Reading a nanobody interface on a MerR-family regulator, one design at a time

The target is a MerR-family transcriptional regulator from Bacteroidales, or possibly one domain of it. Proteins of this family are bacterial regulators that bind DNA. Its sequence is: MRRTEKKYYKIGEVAEILHIPCSTLRFWEKKFTIIRPRRTEGYTRYYSLEDIEKIRMVWYLVKEKGLKLEAAEQQIRQNRRNVSKRHEVVERLKAMREELLKLEEAFASMQ

The site combines two kinds of surface. One is the strand at the start of the chain, M1 to T4, whose backbone can pair with a binder. The other is helical, with greasy residues such as L49, M57 and Y60 set among charged ones such as E50, E53, K54 and R56.

The binder is a nanobody, numbered straight along its chain rather than by an antibody scheme. The starting sequence is: DVQLQASGGGSVQAGGSLRLSCVASQNFPIIYSRGWYRQVPGSQRERVALIIFDFQYLAGSVEGRFTISRDNAKNSIYLQMNNLKPEDSAVYYCRAPYGEYYWGQGTQVTVSS

In the starting model, CDR2 lies along the target's strand, with backbone hydrogen bonds from D54, Q56 and L58. The binder's R47 and R95 both form salt bridges with the target's E53, while I31 and Y98 rest against the target's Y60. Every structure and every verdict below is computed; nothing has been measured in the lab. Each design is compared with the best design so far.

Problem: Y102 sits near the end of CDR3. What happens with the edit Y102->L, which trades a large aromatic side chain for a smaller greasy one?

Solution: The calculation is neutral, and the best design so far keeps Y102. The tyrosine lies against the target's V83, while the leucine has no lasting contact and the pose shifts. The V83 contact probably contributes little here.

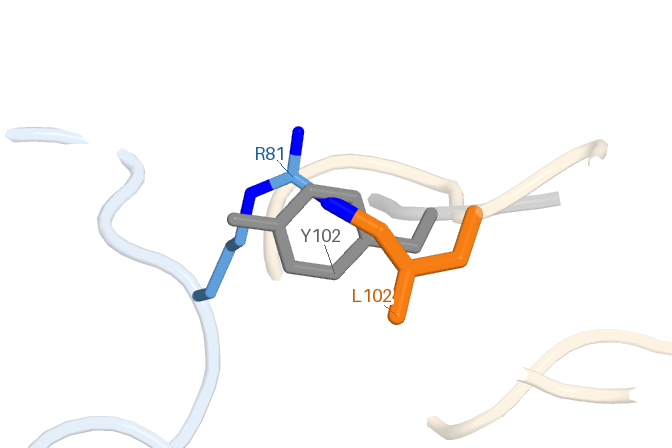
Close-up of Y102->L near the target's R81, with the old side chain gray, the new one orange and the target's residues blue. In every panel, a dashed line is a polar contact in that particular model; the text goes by what most predictions agree on, which may be fewer bonds.

Problem: Two tyrosines lose their hydroxyl groups together, Y32->F in CDR1 and Y57->F in CDR2. Does the interface miss them?

Solution: This design is favored by the calculation, and both edits are carried forward. Y32 has only loose contact with the target's R56 and E64, whereas F32 settles against M57 and Y60. Y57 touches E5 and L49; F57 keeps L49, leaves E5 and reaches R3, Y9 and I17. Losing a polar group probably suits these greasier surroundings, but the pose also shifts and the two edits are not separated.

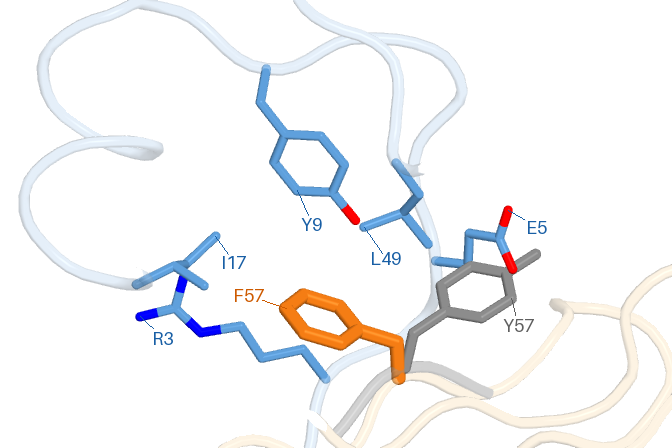
Close-up of Y57->F with the target's R3, E5, Y9, I17 and L49.

Problem: The next design pairs F32->N in CDR1 with P97->F in CDR3. One edit removes an aromatic ring and the other adds one. How does the exchange come out?

Solution: It is favored by the calculation, so N32 and F97 join the best design so far. F32 gives up its contacts with the target's M57 and Y60, and N32 finds no lasting replacement. P97 only grazes E53 and M57, while F97 lies firmly against both and against K54. The larger aromatic surface at 97 may outweigh the loss at 32, though the pair is only tested together.

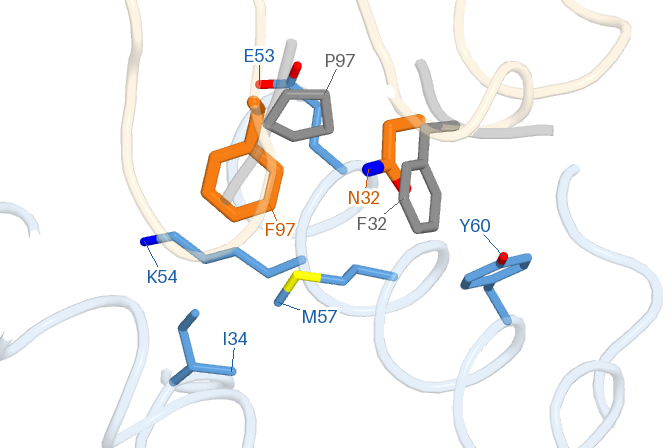
Close-up of P97->F and F32->N with the target's I34, E53, K54, M57 and Y60.

Problem: L58 is at the end of CDR2, beside the target's first strand. What does the single edit L58->Y do there?

Solution: The calculation favors it, and Y58 is carried forward. Both side chains lie against the target's R2, and both residues keep backbone hydrogen bonds with R3 and E5. Y58 adds a hydrogen bond to R2, and the binder's E63 now forms a salt bridge with R2 as well. The likely gain is the tyrosine's polar hydroxyl, which leucine lacks. Since this edit is made alone, the improvement belongs to it.

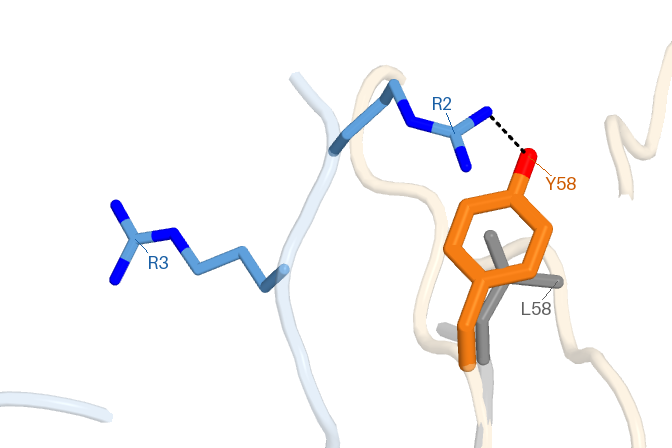
Close-up of L58->Y with the target's R2 and R3.

Problem: Now a large side chain shrinks in CDR2, F53->A, while the smallest residue grows in CDR3, G99->F. Is bulk better placed at 99 than at 53?

Solution: This design is favored by the calculation, and both edits are kept. F53 covers the target's L18, R56 and W59, while A53 only brushes I17 and R56. G99 has just loose contacts, but F99 reaches M57, L61, Q75, I76 and N79. The new aromatic surface against this partly greasy patch is a plausible source of the gain, although the effect of F53->A alone remains unknown.

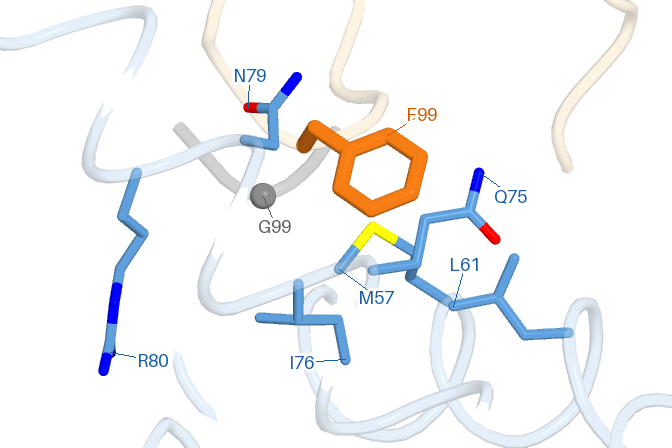
Close-up of G99->F with the target's M57, L61, Q75, I76, N79 and R80.

Problem: Position 99 is tested again with F99->Y, beside E100->L, also in CDR3. Do a hydroxyl at 99 and a greasy side chain at 100 help?

Solution: The calculation sees no real difference, so F99 and E100 stay. Y99 keeps contact with the target's M57, I76 and N79, gives up L61, and gains hydrogen bonds to Q75 and, through its own backbone, R80. E100 loses its salt bridge with R86; L100 instead lies against R80, V83 and H87. The polar and greasy gains and losses may roughly cancel.

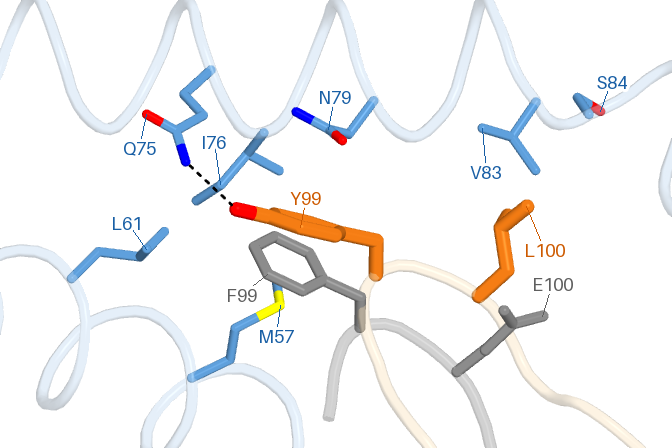
Close-up of F99->Y and E100->L with the target's M57, L61, Q75, I76, N79, V83 and S84.

Problem: In CDR3, R95->N removes a positive charge and Y101->R adds one. Does it matter which position carries it?

Solution: The calculation rates this design level with the best design so far, which is unchanged. R95 forms a salt bridge with the target's E53, and Y101 a hydrogen bond to the same residue. After the edits N95 has no lasting contact, but R101 forms a salt bridge with E53. A positive charge still meets the acidic residue, which may be why little changes.

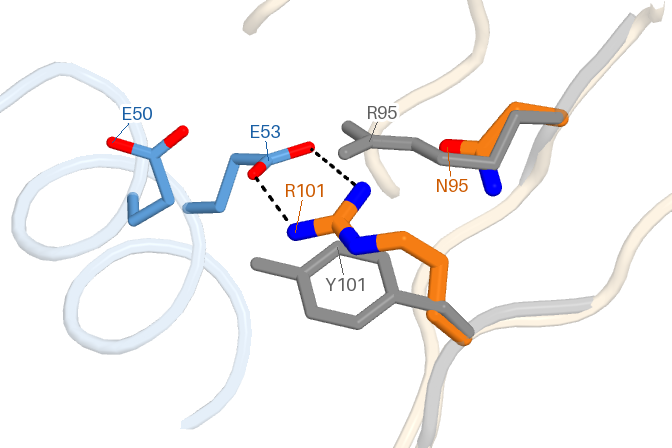
Close-up of Y101->R and R95->N with the target's E50 and E53.

Problem: I30 is in CDR1. What does the polar edit I30->N do?

Solution: It is neither favored nor disfavored by the calculation, and I30 stays. Neither the isoleucine nor the asparagine makes a lasting contact with the target, which fits the flat result.

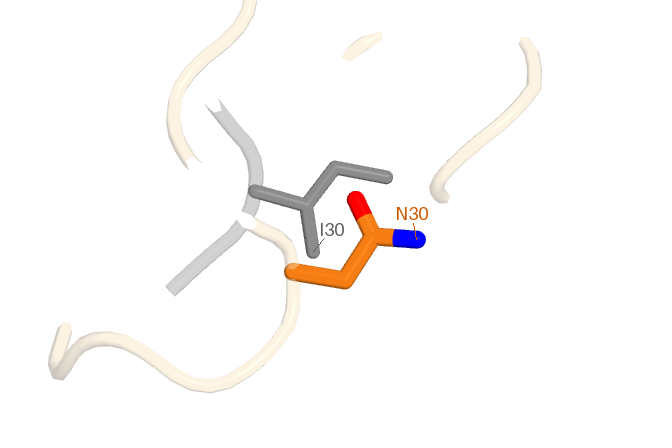
Close-up of I30->N, with no target residue close enough to be drawn.

Problem: Two aromatic residues become lysines, Y58->K in CDR2 and F97->K in CDR3. Can long, positively charged side chains stand in for the rings?

Solution: This design is strongly disfavored by the calculation, and neither edit is kept. K58 retains the backbone bonds with the target's R3 and E5 but loses the side-chain contacts with R2, and the binder's E63 loses its salt bridge there too. K97 still touches E53 but no longer K54 or M57. Positive charges placed near R2 and K54 probably repel, though the two edits' shares cannot be told apart.

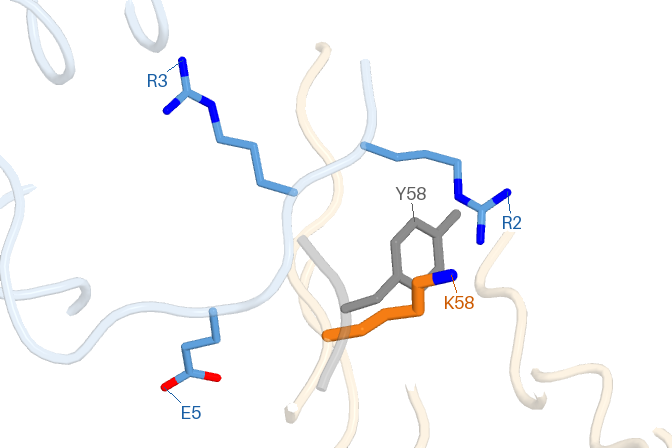
Close-up of Y58->K with the target's R2, R3 and E5.

Problem: N32->F returns a ring to CDR1, while Q56->E puts an acid in CDR2. Does the best design so far gain from either?

Solution: The calculation is indifferent, and the best design so far stands. F32 settles against the target's M57 and Y60, but the binder's Y98 lets go of the same two residues. E56 keeps the backbone bonds with M1 and R3 and loses a side-chain hydrogen bond to M1. One aromatic residue may simply be replacing another.

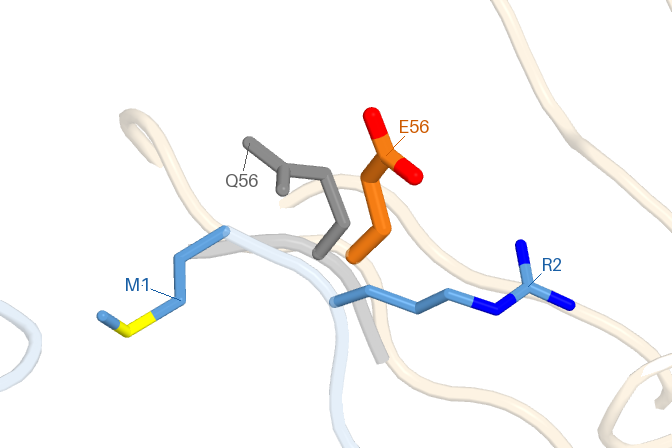
Close-up of Q56->E with the target's M1 and R2.

Problem: Neighboring CDR3 residues swap character, Y98->F and F99->Y. Does it matter which one carries the hydroxyl?

Solution: Apparently not, as the calculation puts the design on a par with the best design so far, which is kept. F98 holds the same contacts as Y98, with the target's M57 and Y60. Y99 gives up L61 and again gains hydrogen bonds to Q75 and, from its backbone, R80. Both positions stay aromatic, which may account for the small effect.

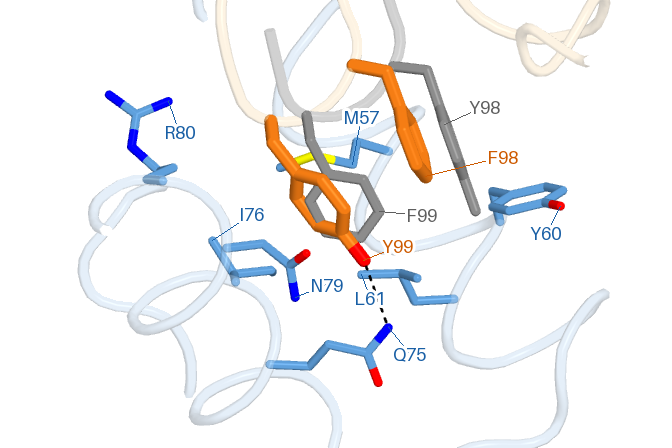
Close-up of F99->Y and Y98->F with the target's M57, Y60, L61, Q75, I76, N79 and R80.

Problem: The next design trims CDR2 with F55->V and replaces a charge in CDR3 with E100->N. Can the interface afford both?

Solution: This design is favored by the calculation, and V55 and N100 are carried forward. F55 touches the target's M1, R3 and I17, while V55 keeps only R3. E100 loses its salt bridge with R86 and its contact with V83; N100 makes a hydrogen bond to the backbone of N79. That new polar contact may help, but the contact changes alone do not clearly explain the gain, and the edits are not separated.

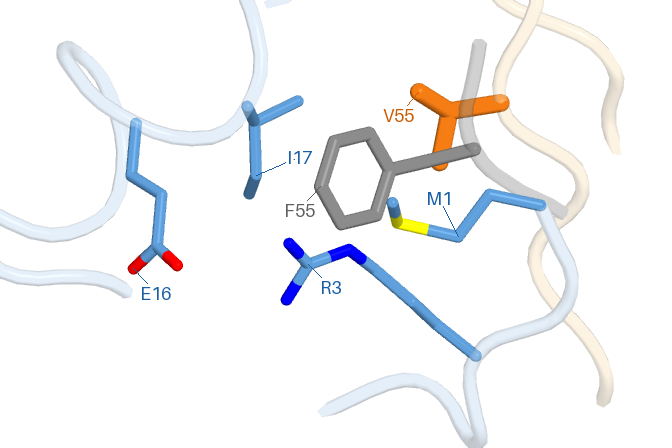
Close-up of F55->V with the target's M1, R3, E16 and I17.

Problem: F57->Y restores a hydroxyl in CDR2, and F99->D places a small acid in CDR3. How well does the interface tolerate them?

Solution: Poorly: the pair is strongly disfavored by the calculation, and both phenylalanines stay. Y57 keeps the target's R3 and L49 but loses Y9 and I17. F99 covers M57, L61, Q75, I76 and N79, whereas D99 is left with a hydrogen bond to N79. A small charged side chain is probably a poor cover for greasy residues, though Y57 may share the blame.

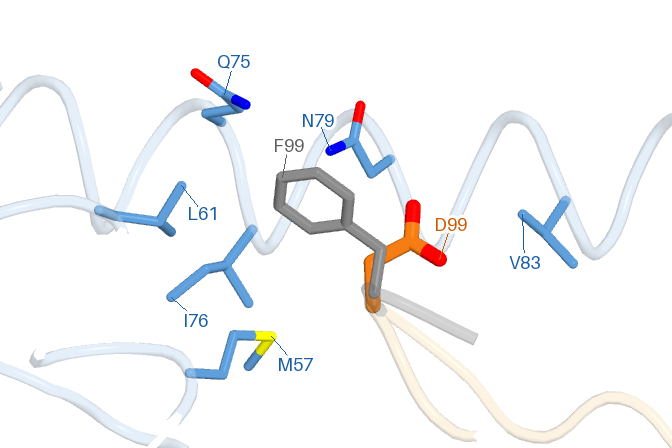
Close-up of F99->D with the target's M57, L61, Q75, I76, N79 and V83.

Problem: S33->D adds a negative charge in CDR1, while D54->G strips the side chain from a CDR2 residue. Where does that leave the design?

Solution: Level with the best design so far, according to the calculation, so S33 and D54 stay. S33 hydrogen-bonds to the target's E53, whereas D33 forms a salt bridge with R56. G54 loses the backbone bond with M1, and the binder's Y98 loses M57 and Y60. The new pairing of opposite charges may offset these losses.

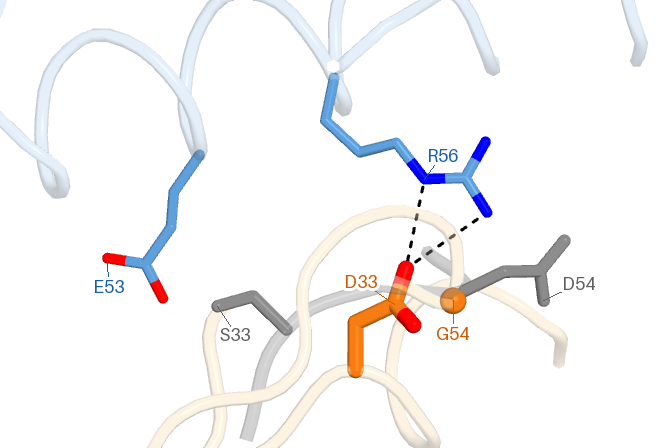
Close-up of S33->D and D54->G with the target's E53 and R56.

Problem: Q56->E returns in CDR2, now with Y98->R in CDR3. Can an arginine replace the tyrosine?

Solution: The calculation finds little to choose between the designs, and Q56 and Y98 remain. Y98 touches the target's M57 and Y60, while R98 has no lasting contact. E56 keeps the backbone bonds with M1 and R3 and now also lies against R2. An acid beside a basic residue may compensate for some of the loss at 98.

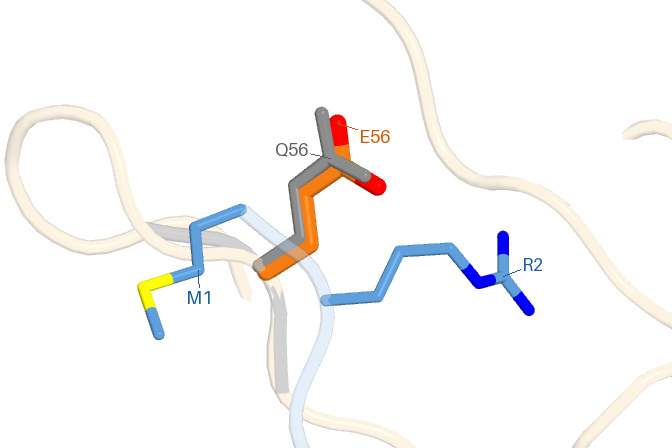
Close-up of Q56->E with the target's M1 and R2.

Problem: P29->W enlarges a CDR1 residue, and F57->A cuts a CDR2 ring down to almost nothing. Does the added bulk make up for the missing ring?

Solution: No, the design is disfavored by the calculation, and neither edit is kept. P29 touches the target's Y60, but the larger W29 makes no lasting contact. F57 covers R3, Y9, I17 and L49, and A57 only grazes R3 and L49. Alanine is probably too small to cover this patch, although the edits are judged together.

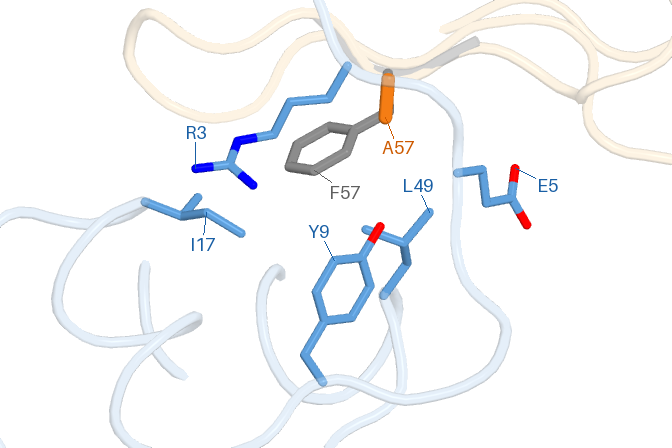
Close-up of F57->A with the target's R3, E5, Y9, I17 and L49.

Problem: Two CDR2 edits come together, I52->M and V55->Y. Does a ring at 55 improve matters by reaching further?

Solution: The pair is disfavored by the calculation, so I52 and V55 stay. M52 keeps the contacts of the binder's I52 with the target's I52, E53 and R56. Y55 holds R3 and adds M1 and I17, while the binder's Y98 loses M57 and Y60. The contacts do not settle why the result is worse, since losing those at 98 is tolerated in other designs.

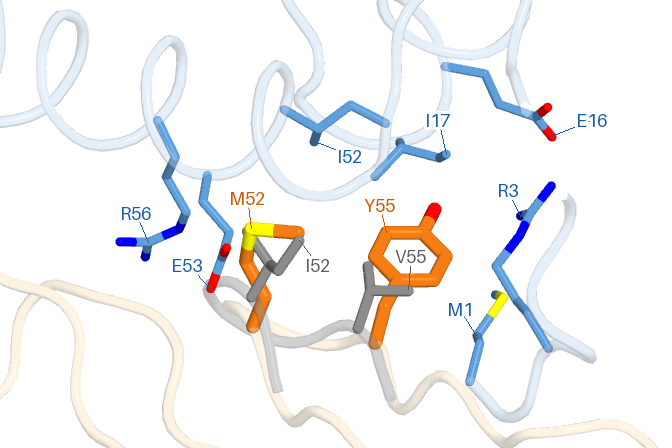
Close-up of I52->M and V55->Y with the target's M1, R3, E16, I17, I52, E53 and R56.

Problem: S33->F brings a ring into CDR1, and D54->H changes the charge character of a CDR2 residue. Is either useful?

Solution: The calculation shows no clear preference, and the best design so far is unchanged. S33 gives up its hydrogen bond to the target's E53, and F33 lies against R56 and M57 instead. H54 keeps the backbone bond with M1. A greasy contact may be standing in for a polar one.

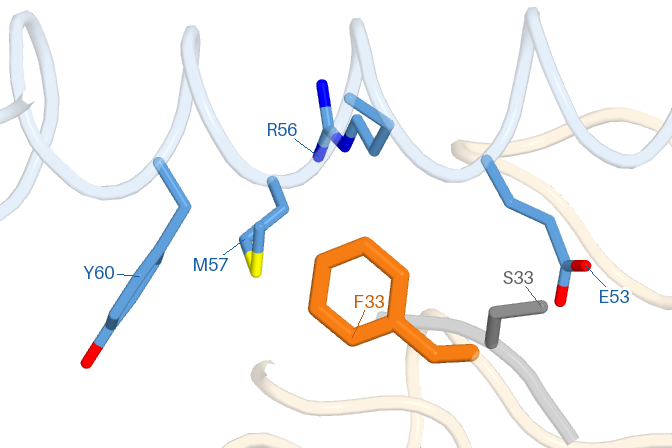
Close-up of S33->F with the target's E53, R56, M57 and Y60.

Problem: D54->E lengthens an acid in CDR2, and Y101->F removes a hydroxyl in CDR3. Do these small changes register?

Solution: Hardly: the calculation is neutral, and D54 and Y101 stay. E54 keeps the backbone bond with the target's M1. Y101 has only loose contacts with E50, E53 and K54, while F101 rests against E50, and the binder's R47 loses its salt bridge with E50. The side chain at 54 may matter little when the backbone makes the contact.

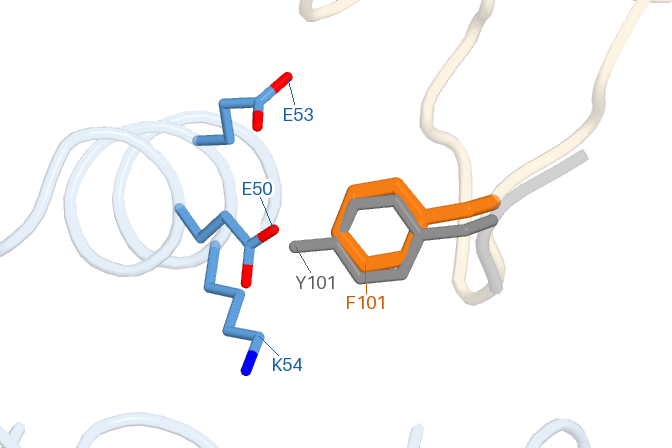
Close-up of Y101->F with the target's E50, E53 and K54.

The overall best is therefore the design that carries N32, A53, V55, F57, Y58, F97, F99 and N100. It is strongly favored by the calculation over the starting design, and its predicted interface is confident. Its sequence is: DVQLQASGGGSVQAGGSLRLSCVASQNFPIINSRGWYRQVPGSQRERVALIIADVQFYAGSVEGRFTISRDNAKNSIYLQMNNLKPEDSAVYYCRAFYFNYYWGQGTQVTVSS

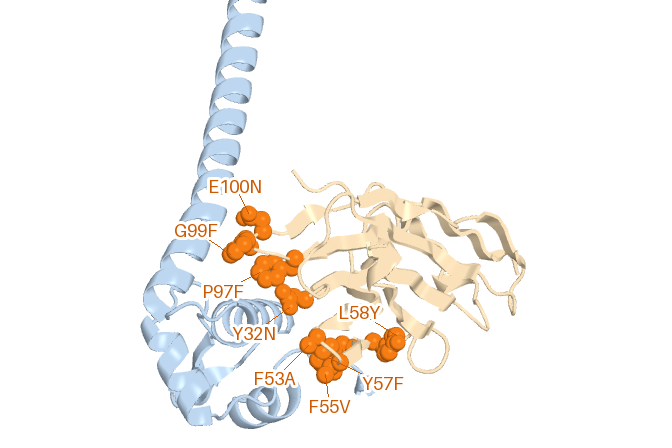
The whole final complex, with the target pale blue, the binder pale orange and the side chains that differ from the start shown as orange spheres.

What does this target want from a binder? The predictions favor a CDR2 that pairs with the target's first strand through its backbone, at 54, 56 and 58. The side chains at 54 and 56 can vary with little predicted effect. Position 58 is more particular: tyrosine, which touches and hydrogen-bonds to R2, is the clearest single gain.

They also favor aromatic residues at 57, 97 and 99. Phenylalanine at 57 covers R3, Y9, I17 and L49; the designs with alanine or tyrosine there fare worse, each alongside another edit. At 97 phenylalanine spans E53, K54 and M57. At 99 phenylalanine and tyrosine seem interchangeable over M57, I76 and N79. Smaller residues at 53 and 55, and asparagine at 100, belong to favored designs, but their separate effects are unknown.

The acidic residues E5, E50 and E53 suit basic partners, supplied here by R47 and R95, and an arginine at 101 can apparently take over from R95. Positions 30, 33, 98 and 102 look forgiving in the edits tried.

What to avoid, on these predictions, is lysine at 58 and 97 together, near R2 and K54, and a small acid at 99, where greasy surface needs covering. Both warnings come from paired edits, so each is best retested alone.